Side-chain mutations in a minibinder directed at a ThiS family protein

The site on this ThiS family protein from Desulfocapsaceae posed a mixed chemical problem: a binder had to cover nonpolar side chains on strands and loops while accommodating neighboring charges of both signs. No experimental measurements were used, and all structures and binding effects were computational predictions.

Target sequence: MVKVSFRLSGTSAVPLSVDVPRRLDEVVHQCAIQAGVELGGYIAVRKGRVVTGETMVSGEDEIDVFPAISGG

Starting sequence of the 90-residue binder: GEEKEDEEFIFKILEKLLIHYKIVKEGDEIYFVDKKTGKKIPASKVMKGLSERQRKIFLEFAEVMAKAFDEGEEEAALNFLKYMRKQFSQ

The two are predicted to dock like this:
């Protein structure tokens, strides 16, 4: 299962079954809805690397999502 | 504003720590390991004096950076830190 952790939000990691590779932005938005997280601008990290919304995620990927600070 | 001061403070601390230390996660514990000597300091000791909110922020960033070090990607951890720094300070 893919796991999305919404860092600095006080929520647990959100698991999602991803049978075929999906865009990171789609996965993150779906997990945010499931967890009731208000998703604004964000920075996604996989294995310590900043990744983009176009990144394909699948299998056992672990995504760490940080709020984009300051909108500003 | 003021709500982001804790994040900025913790970010600066981590940036300074990464000059001399790498971050290692062993089980549920995070350690800062001196790059030159191998001396190992538990994150709980490093966080002494931080508020509860500051400690939460510290551990959240440290866990993510530890993943980069676990992959042998010290440069990725430093790049993440630099990227986050720009988000706070321009």
């Amino acid at each position: 299962m893919v796991k999305v952790s919404f860092r600095l939000s006080g929520t647990s990691a959100v698991p999602l079954s991803v049978d075929v590779p999906r865009r990171l932005d789609e996965v993150v938005h779906q997990c945010a809805i499931q967890a009731g997280v208000e998703l604004g601008g964000y920075i996604a990290v996989r294995k310590g690397r900043v990744v983009t919304g176009e990144t394909m995620v699948s299998g056992e990927d672990e995504i760490d999502v940080f709020p984009a600070i300051s909108g500003g | 504003g003021e709500e982001k001061e804790d994040e900025e403070f913790i970010f600066k601390i981590l940036e300074k720590l990464l000059i001399h230390y790498k971050i290692v996660k062993e089980g549920d514990e995070i350690y800062f390991v001196d790059k030159k000597t191998g001396k190992k300091i538990p994150a709980s000791k490093v966080m002494k004096g931080l508020s509860e909110r500051q400690r939460k922020i510290f551990l959240e960033f440290a866990e993510v950076m530890a993943k980069a070090f676990d992959e042998g990607e010290e440069e990725a951890a430093l790049n993440f830190l630099k990227y986050m720094r720009k988000q706070f300070s321009q």

The target's nonpolar surface included Leu8, Ile43, Val45, Phe66 and Ile69, accompanied by basic Arg7, Lys47 and Arg49 and acidic Glu62 and Asp64. The binder met it mainly through helices 3 and 4. Each candidate carried one mutation of the current lead, initially the starting design, and was compared with that lead.

(1) For A76N, the predicted change in binding was negligible, and the current lead was retained. Binder Ala76 in helix 4 packed against target Arg49, and asparagine did the same. The added amide apparently fitted beside this flexible side chain without contributing anything useful.

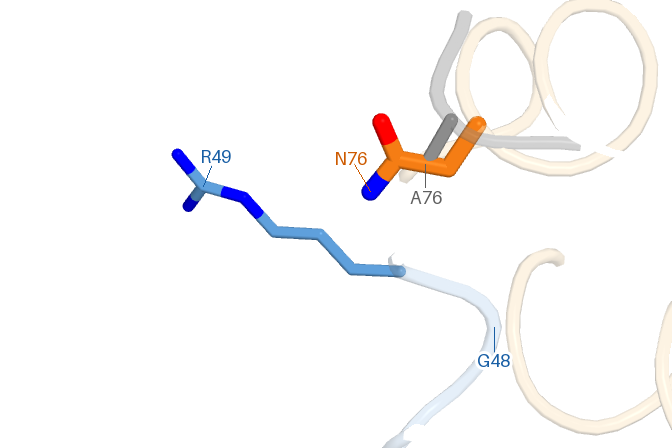
A76N beside target Gly48 and Arg49, with the old side chain in gray, the new one in orange and target residues in blue. In every panel, a dashed line is a polar contact in that particular model; the text goes by what most predictions agree on, which may be fewer bonds.

(2) The modelled effect of E60Y was strongly unfavorable, and it was not kept. Binder Glu60 in helix 3 had packed against target Arg7 and Leu8 and formed a salt bridge with Arg7. The tyrosine candidate could not be placed reliably on the target. Loss of the charge and addition of a bulky ring were both plausible causes.

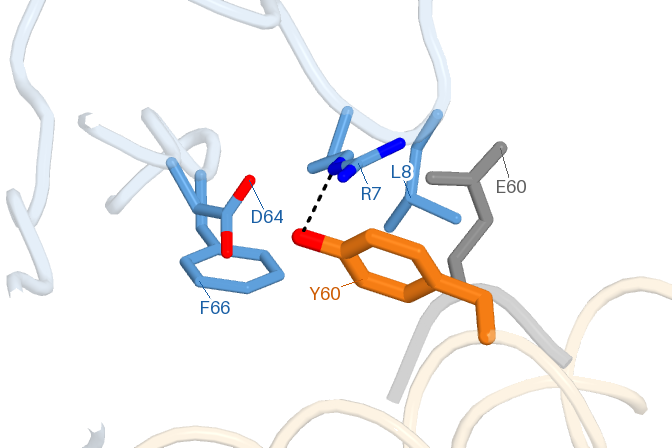
E60Y with target Arg7, Leu8, Asp64 and Phe66.

(3) F61E gave a candidate predicted to bind much more loosely than the current lead, and it was discarded. The ring of binder Phe61 in helix 3 had rested against target Leu8 and Phe66. No dependable binding arrangement emerged with glutamate, probably because a carboxylate is costly to remove from water and bury among nonpolar groups.

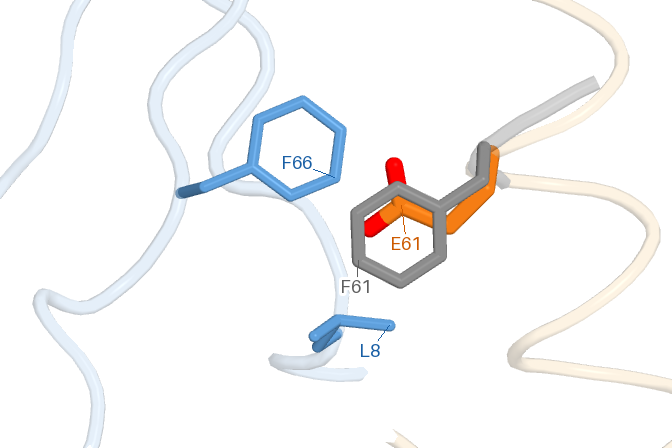
F61E laid onto the earlier design's pose, with target Leu8 and Phe66.

(4) Against the current lead, K56E was computed to be about equivalent and was not adopted. Binder Lys56 in helix 3 only grazed target Gly10, and glutamate made no persistent contact. Tolerance of a full charge reversal suggested a peripheral position.

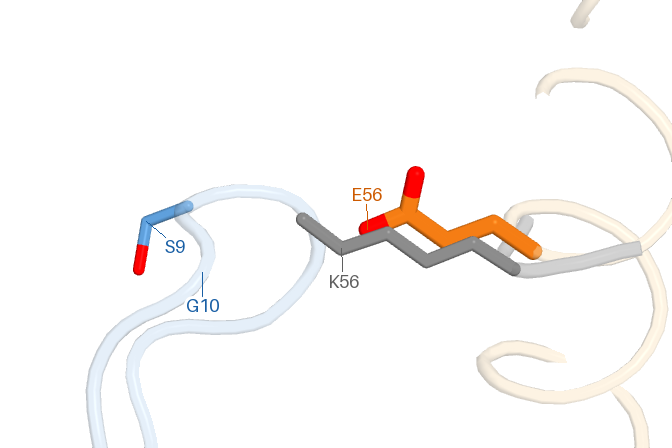
K56E near target Ser9 and Gly10.

(5) In silico, E71K lowered affinity for the target, and the current lead stood. Binder Glu71 in helix 3 had packed against target Lys47, whereas the lysine candidate had no well-defined placement. Although the glutamate had formed no salt bridge, putting a second positive charge beside Lys47 may have been repulsive.

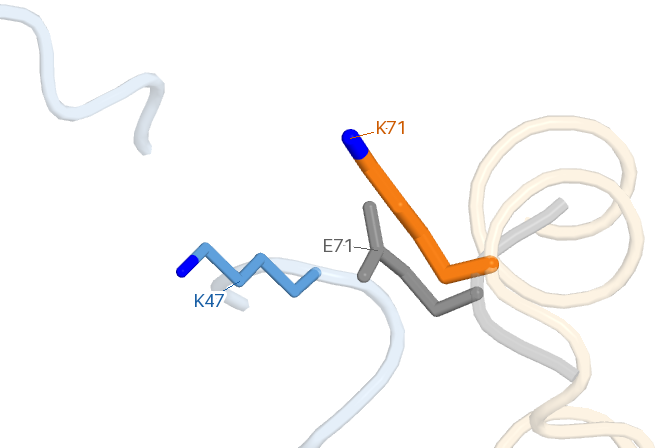
E71K beside target Lys47.

(6) V64I was flagged for a large predicted loss of affinity and was dropped. Binder Val64 in helix 3 had packed against target Val45, Asp64 and Phe66. Isoleucine added only one methylene group, yet the complex could no longer be modelled with confidence. This suggested a closely fitted space with little room for extra volume.

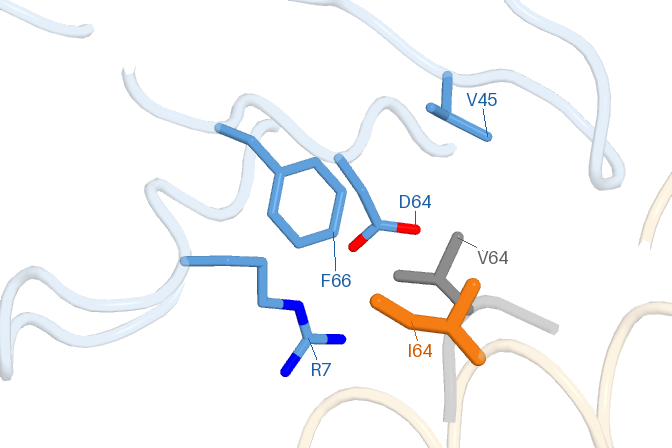
V64I among target Arg7, Val45, Asp64 and Phe66.

(7) For F88Y, the predicted change in binding was a large increase, and this candidate became the current lead. Binder Phe88 in helix 4 had packed against target Ile69. Tyrosine kept that contact, reached target Leu8 and formed a hydrogen bond to the backbone of target Pro67; binder Tyr83 also gained packing against target Val50. The hydroxyl probably anchored the ring by supplying a polar partner without sacrificing nonpolar surface.

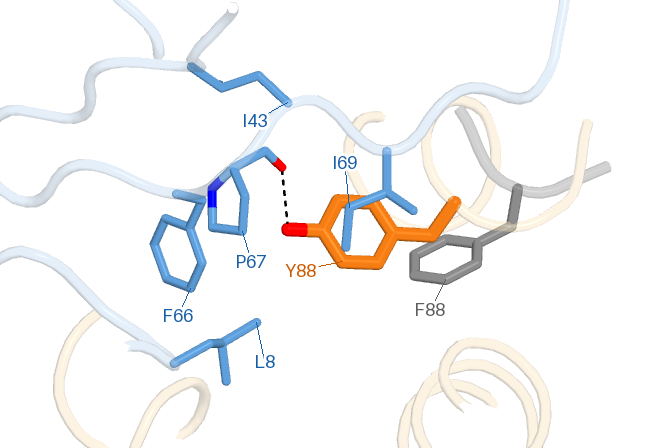
F88Y with target Leu8, Ile43, Phe66, Pro67 and Ile69.

(8) The modelled effect of E71A was unfavorable, so it was not carried forward. Alanine still packed against target Lys47, as the glutamate had. Binder Lys67 lost its own contact with Lys47, however, while binder Tyr88 gained one with target Pro67. Together with E71K, this suggested that an acid at position 71 helped offset the nearby lysines.

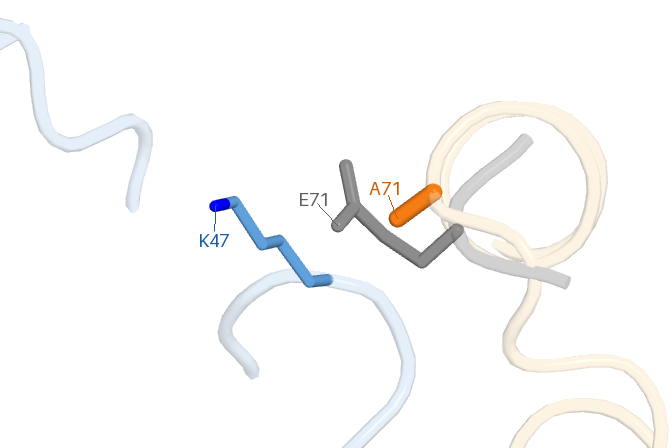
E71A beside target Lys47.

(9) E60R produced a much looser predicted binder than the current lead and was rejected. It replaced the salt-bridge partner of target Arg7 with a longer side chain of like charge, and no reliable bound position was found. As with tyrosine, both the missing carboxylate and the added size could have contributed, here probably compounded by repulsion.

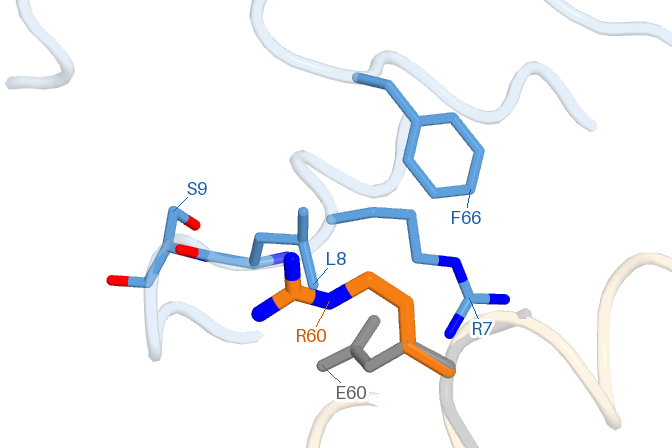
E60R laid onto the earlier design's pose, with target Arg7, Leu8, Ser9 and Phe66.

(10) F61I and the current lead were roughly equivalent in predicted binding, and phenylalanine was retained. Isoleucine kept the contact with target Leu8 but not with Phe66. Binder Lys4 and Glu73 gained packing against target Ile69 and Arg49, respectively, and binder Glu60 gained a hydrogen bond to the Leu8 backbone. Contacts of binder Val64, Lys67 and Tyr83 with target Val45, Lys47 and Val50 were lost. These shifts may have balanced, and a nonpolar side chain apparently sufficed without being aromatic.

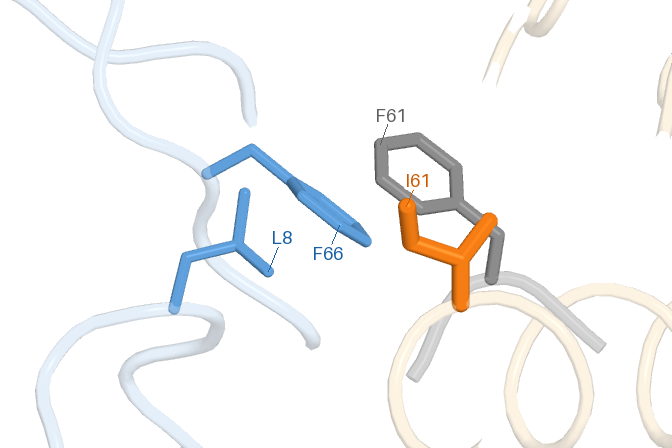
F61I with target Leu8 and Phe66.

(11) E63G was expected to lower affinity sharply and was set aside. Binder Glu63 in helix 3 had formed a second salt bridge with target Arg7, whereas glycine made no lasting contact. A new hydrogen bond from binder Glu60 to the target Leu8 backbone did not compensate. Besides removing the ion pair, glycine may have destabilized the helix through its backbone flexibility.

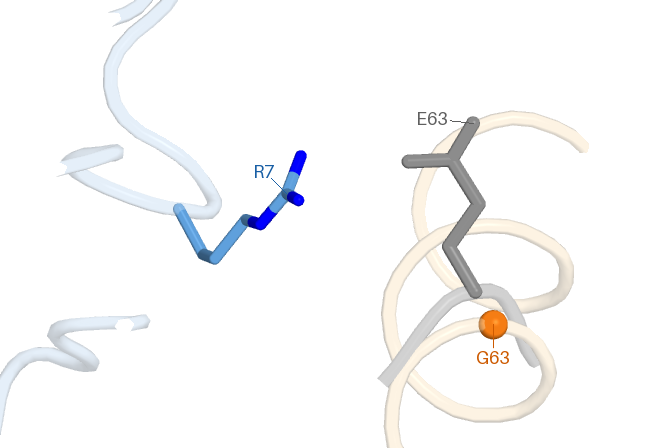
E63G beside target Arg7.

(12) The prediction for F80H indicated a large affinity loss, leaving the current lead in place. Binder Phe80 in helix 4 had covered target Val45 and Phe66, and with histidine the binder's placement became uncertain. The smaller, polar imidazole was probably a poor substitute for a phenyl ring on this hydrophobic patch.

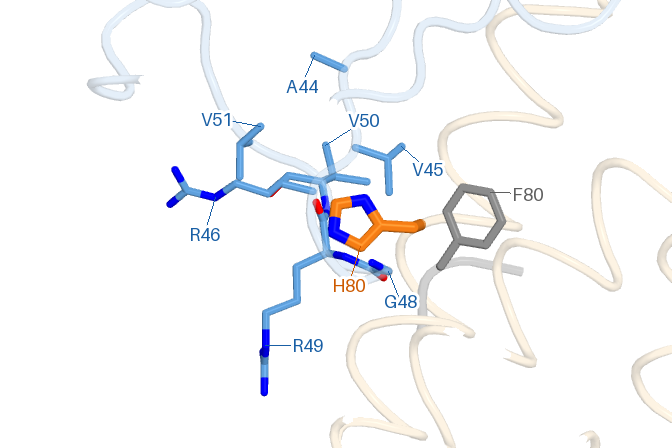
F80H laid onto the earlier design's pose, with target residues Ala44 through Val51, including Val45 and Val50.

(13) For F61W, the computed change in binding was a large decrease, and the mutation was not kept. Tryptophan packed against target Phe66 but no longer against Leu8. Binder Tyr88 also lost Leu8, and binder Lys67 lost its salt bridge with target Glu62, although binder Lys56 and Ala68 gained packing against target Leu8 and Gly48. Since isoleucine had been tolerated, the larger indole probably disturbed the fit of its neighbors.

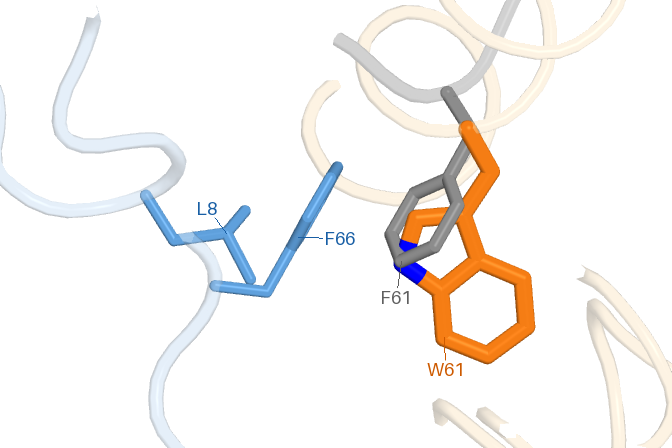
F61W with target Leu8 and Phe66.

(14) The predicted effect of A68T was strongly unfavorable, and alanine was retained. Binder Ala68 in helix 3 only brushed target Lys47 and Gly48, as did threonine, while binder Val64 lost its packing against target Val45. These small contact changes did not readily explain so large an effect. Crowding by the branched side chain, or its lower helix propensity, may have contributed.

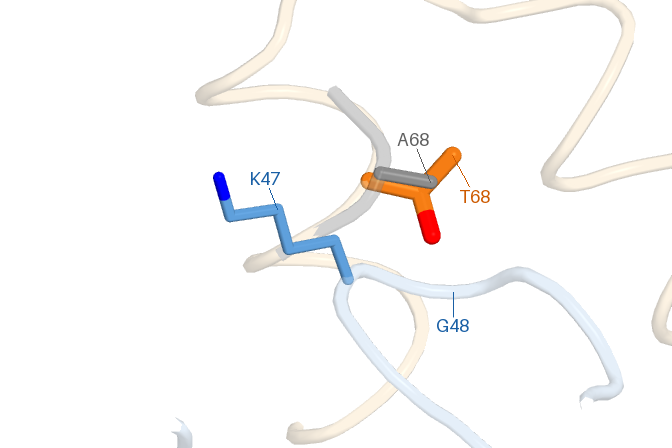
A68T near target Lys47 and Gly48.

(15) A68F yielded a candidate modelled to bind far more weakly than the current lead, and it was discarded. Unlike alanine, the ring packed against target Val45 and Gly48, and binder Ile57 and Phe80 gained contacts with target Leu8 and Val50. However, binder Val64, Lys67 and Tyr83 lost target Val45, Lys47 and Val50, respectively. Both enlargements at position 68 thus separated Val64 from Val45, suggesting that a small residue let the helix sit close.

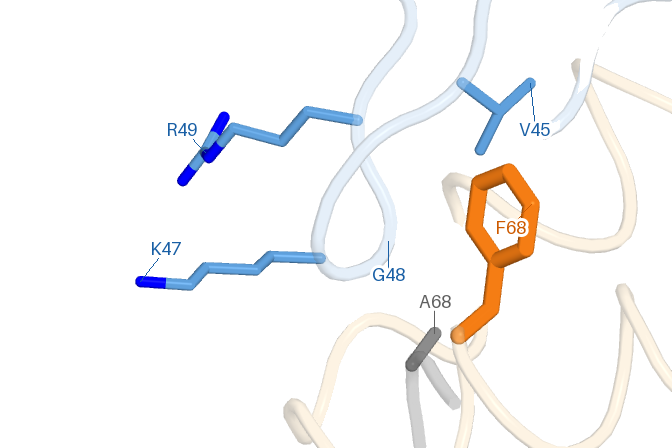
A68F with target Val45, Lys47, Gly48 and Arg49.

(16) Relative to the current lead, E60D was stronger in predicted binding and replaced it, carrying F88Y forward. Aspartate preserved the packing against target Arg7 and Leu8 and the salt bridge with Arg7. It added a hydrogen bond to the Leu8 backbone, and binder Ile57 gained packing against Leu8. Unlike tyrosine or arginine, it kept the negative charge, and its shorter reach probably suited both polar interactions at once.

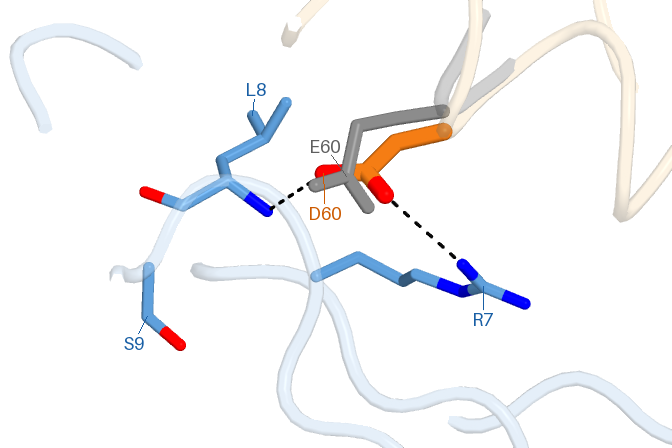
E60D with target Arg7, Leu8 and Ser9.

(17) In silico, Q87F reduced affinity greatly and was not adopted. Binder Gln87 in helix 4 had packed against target Ile43; phenylalanine kept that contact and added one with target Ala68. The contacts did not account for the loss, though a rigid ring may have suited this position less well than a flexible, polar amide.

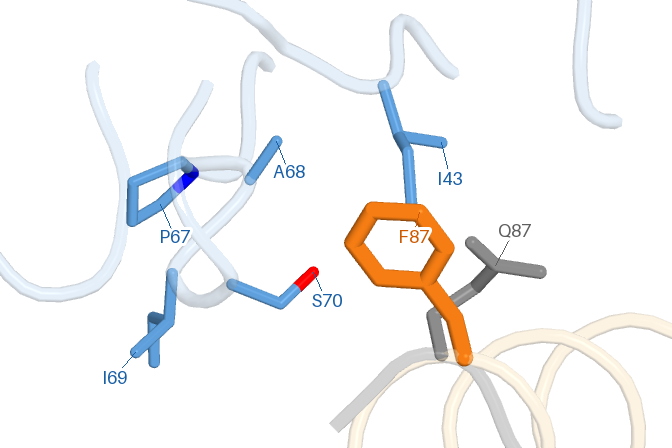
Q87F with target Ile43, Pro67, Ala68, Ile69 and Ser70.

(18) K56R was flagged as having little predicted effect on affinity, and lysine stayed. In the current lead, binder Lys56 now packed against target Leu8 and formed a hydrogen bond to the backbone of target Ser9. Arginine only skimmed target Leu8 and Gly10, while binder Glu7 gained packing against target Ser70. As with K56E, the result suggested that little depended on this side chain.

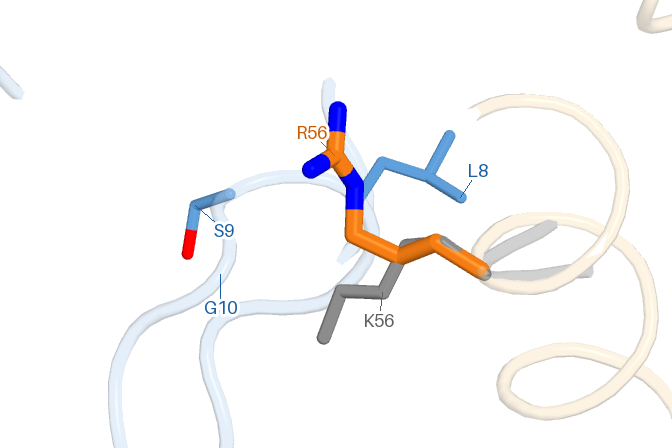
K56R near target Leu8, Ser9 and Gly10.

(19) For F61T, the predicted change in binding was a large decrease, and the current lead was kept. Threonine scarcely reached target Leu8 and Phe66, which phenylalanine had covered. Binder Asp60, Val64 and Lys67 lost packing against target Leu8, Val45 and Lys47, respectively, despite new contacts of binder Val64, Ala68 and Glu73 with target Arg7, Gly48 and Arg49. Also branched but smaller and more polar than the tolerated isoleucine, threonine probably left the space underfilled.

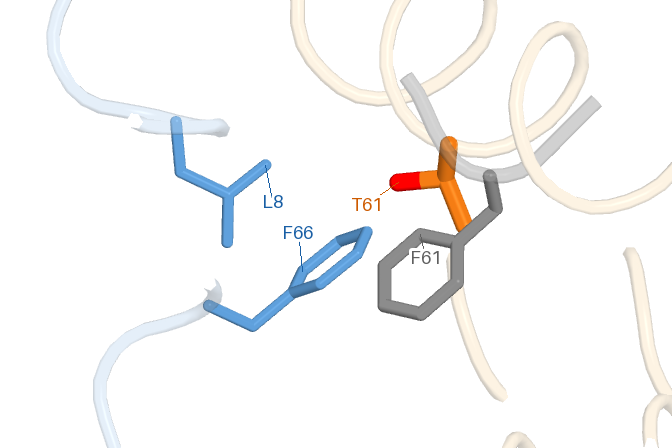
F61T with target Leu8 and Phe66.

The best design overall carried E60D/F88Y. It was predicted to bind far better than the starting design, and its interface was modelled with confidence.

Final sequence: GEEKEDEEFIFKILEKLLIHYKIVKEGDEIYFVDKKTGKKIPASKVMKGLSERQRKIFLDFAEVMAKAFDEGEEEAALNFLKYMRKQYSQ

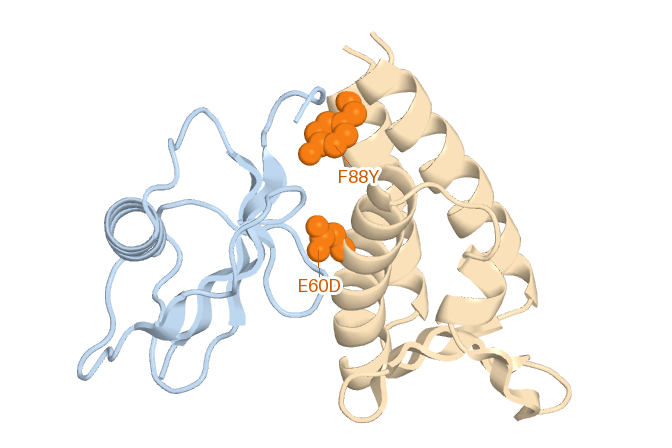
The final complex, with the target in pale blue, the binder in pale orange and the side chains that differ from the start as orange spheres.

The predictions favored a closely fitted nonpolar center over target Leu8, Val45 and Phe66. On the binder, this meant phenylalanine or isoleucine at position 61, valine at 64 and phenylalanine at 80, with a small alanine at 68. Binder Tyr83, Met84 and Gln87 covered target Ile43, although only Gln87 was varied. Tyrosine was preferred at 88, where it combined packing against target Leu8 and Ile69 with a hydrogen bond to the Pro67 backbone.

Around this center, the predictions favored acids facing the target's basic residues: binder Asp60 and Glu63 at Arg7, and binder Glu71 at Lys47. The salt bridges of binder Lys67 with target Glu62 and Asp64, and of binder Glu73 with target Arg49, were present in the final design but were not tested directly. Binder positions 56 and 76 tolerated the mutations tried. The changes disfavored were removal or reversal of the acidic charges at 60, 63 and 71, polar side chains at 61 or 80, and added bulk at 61, 64, 68 or 87, even where that bulk made new contacts.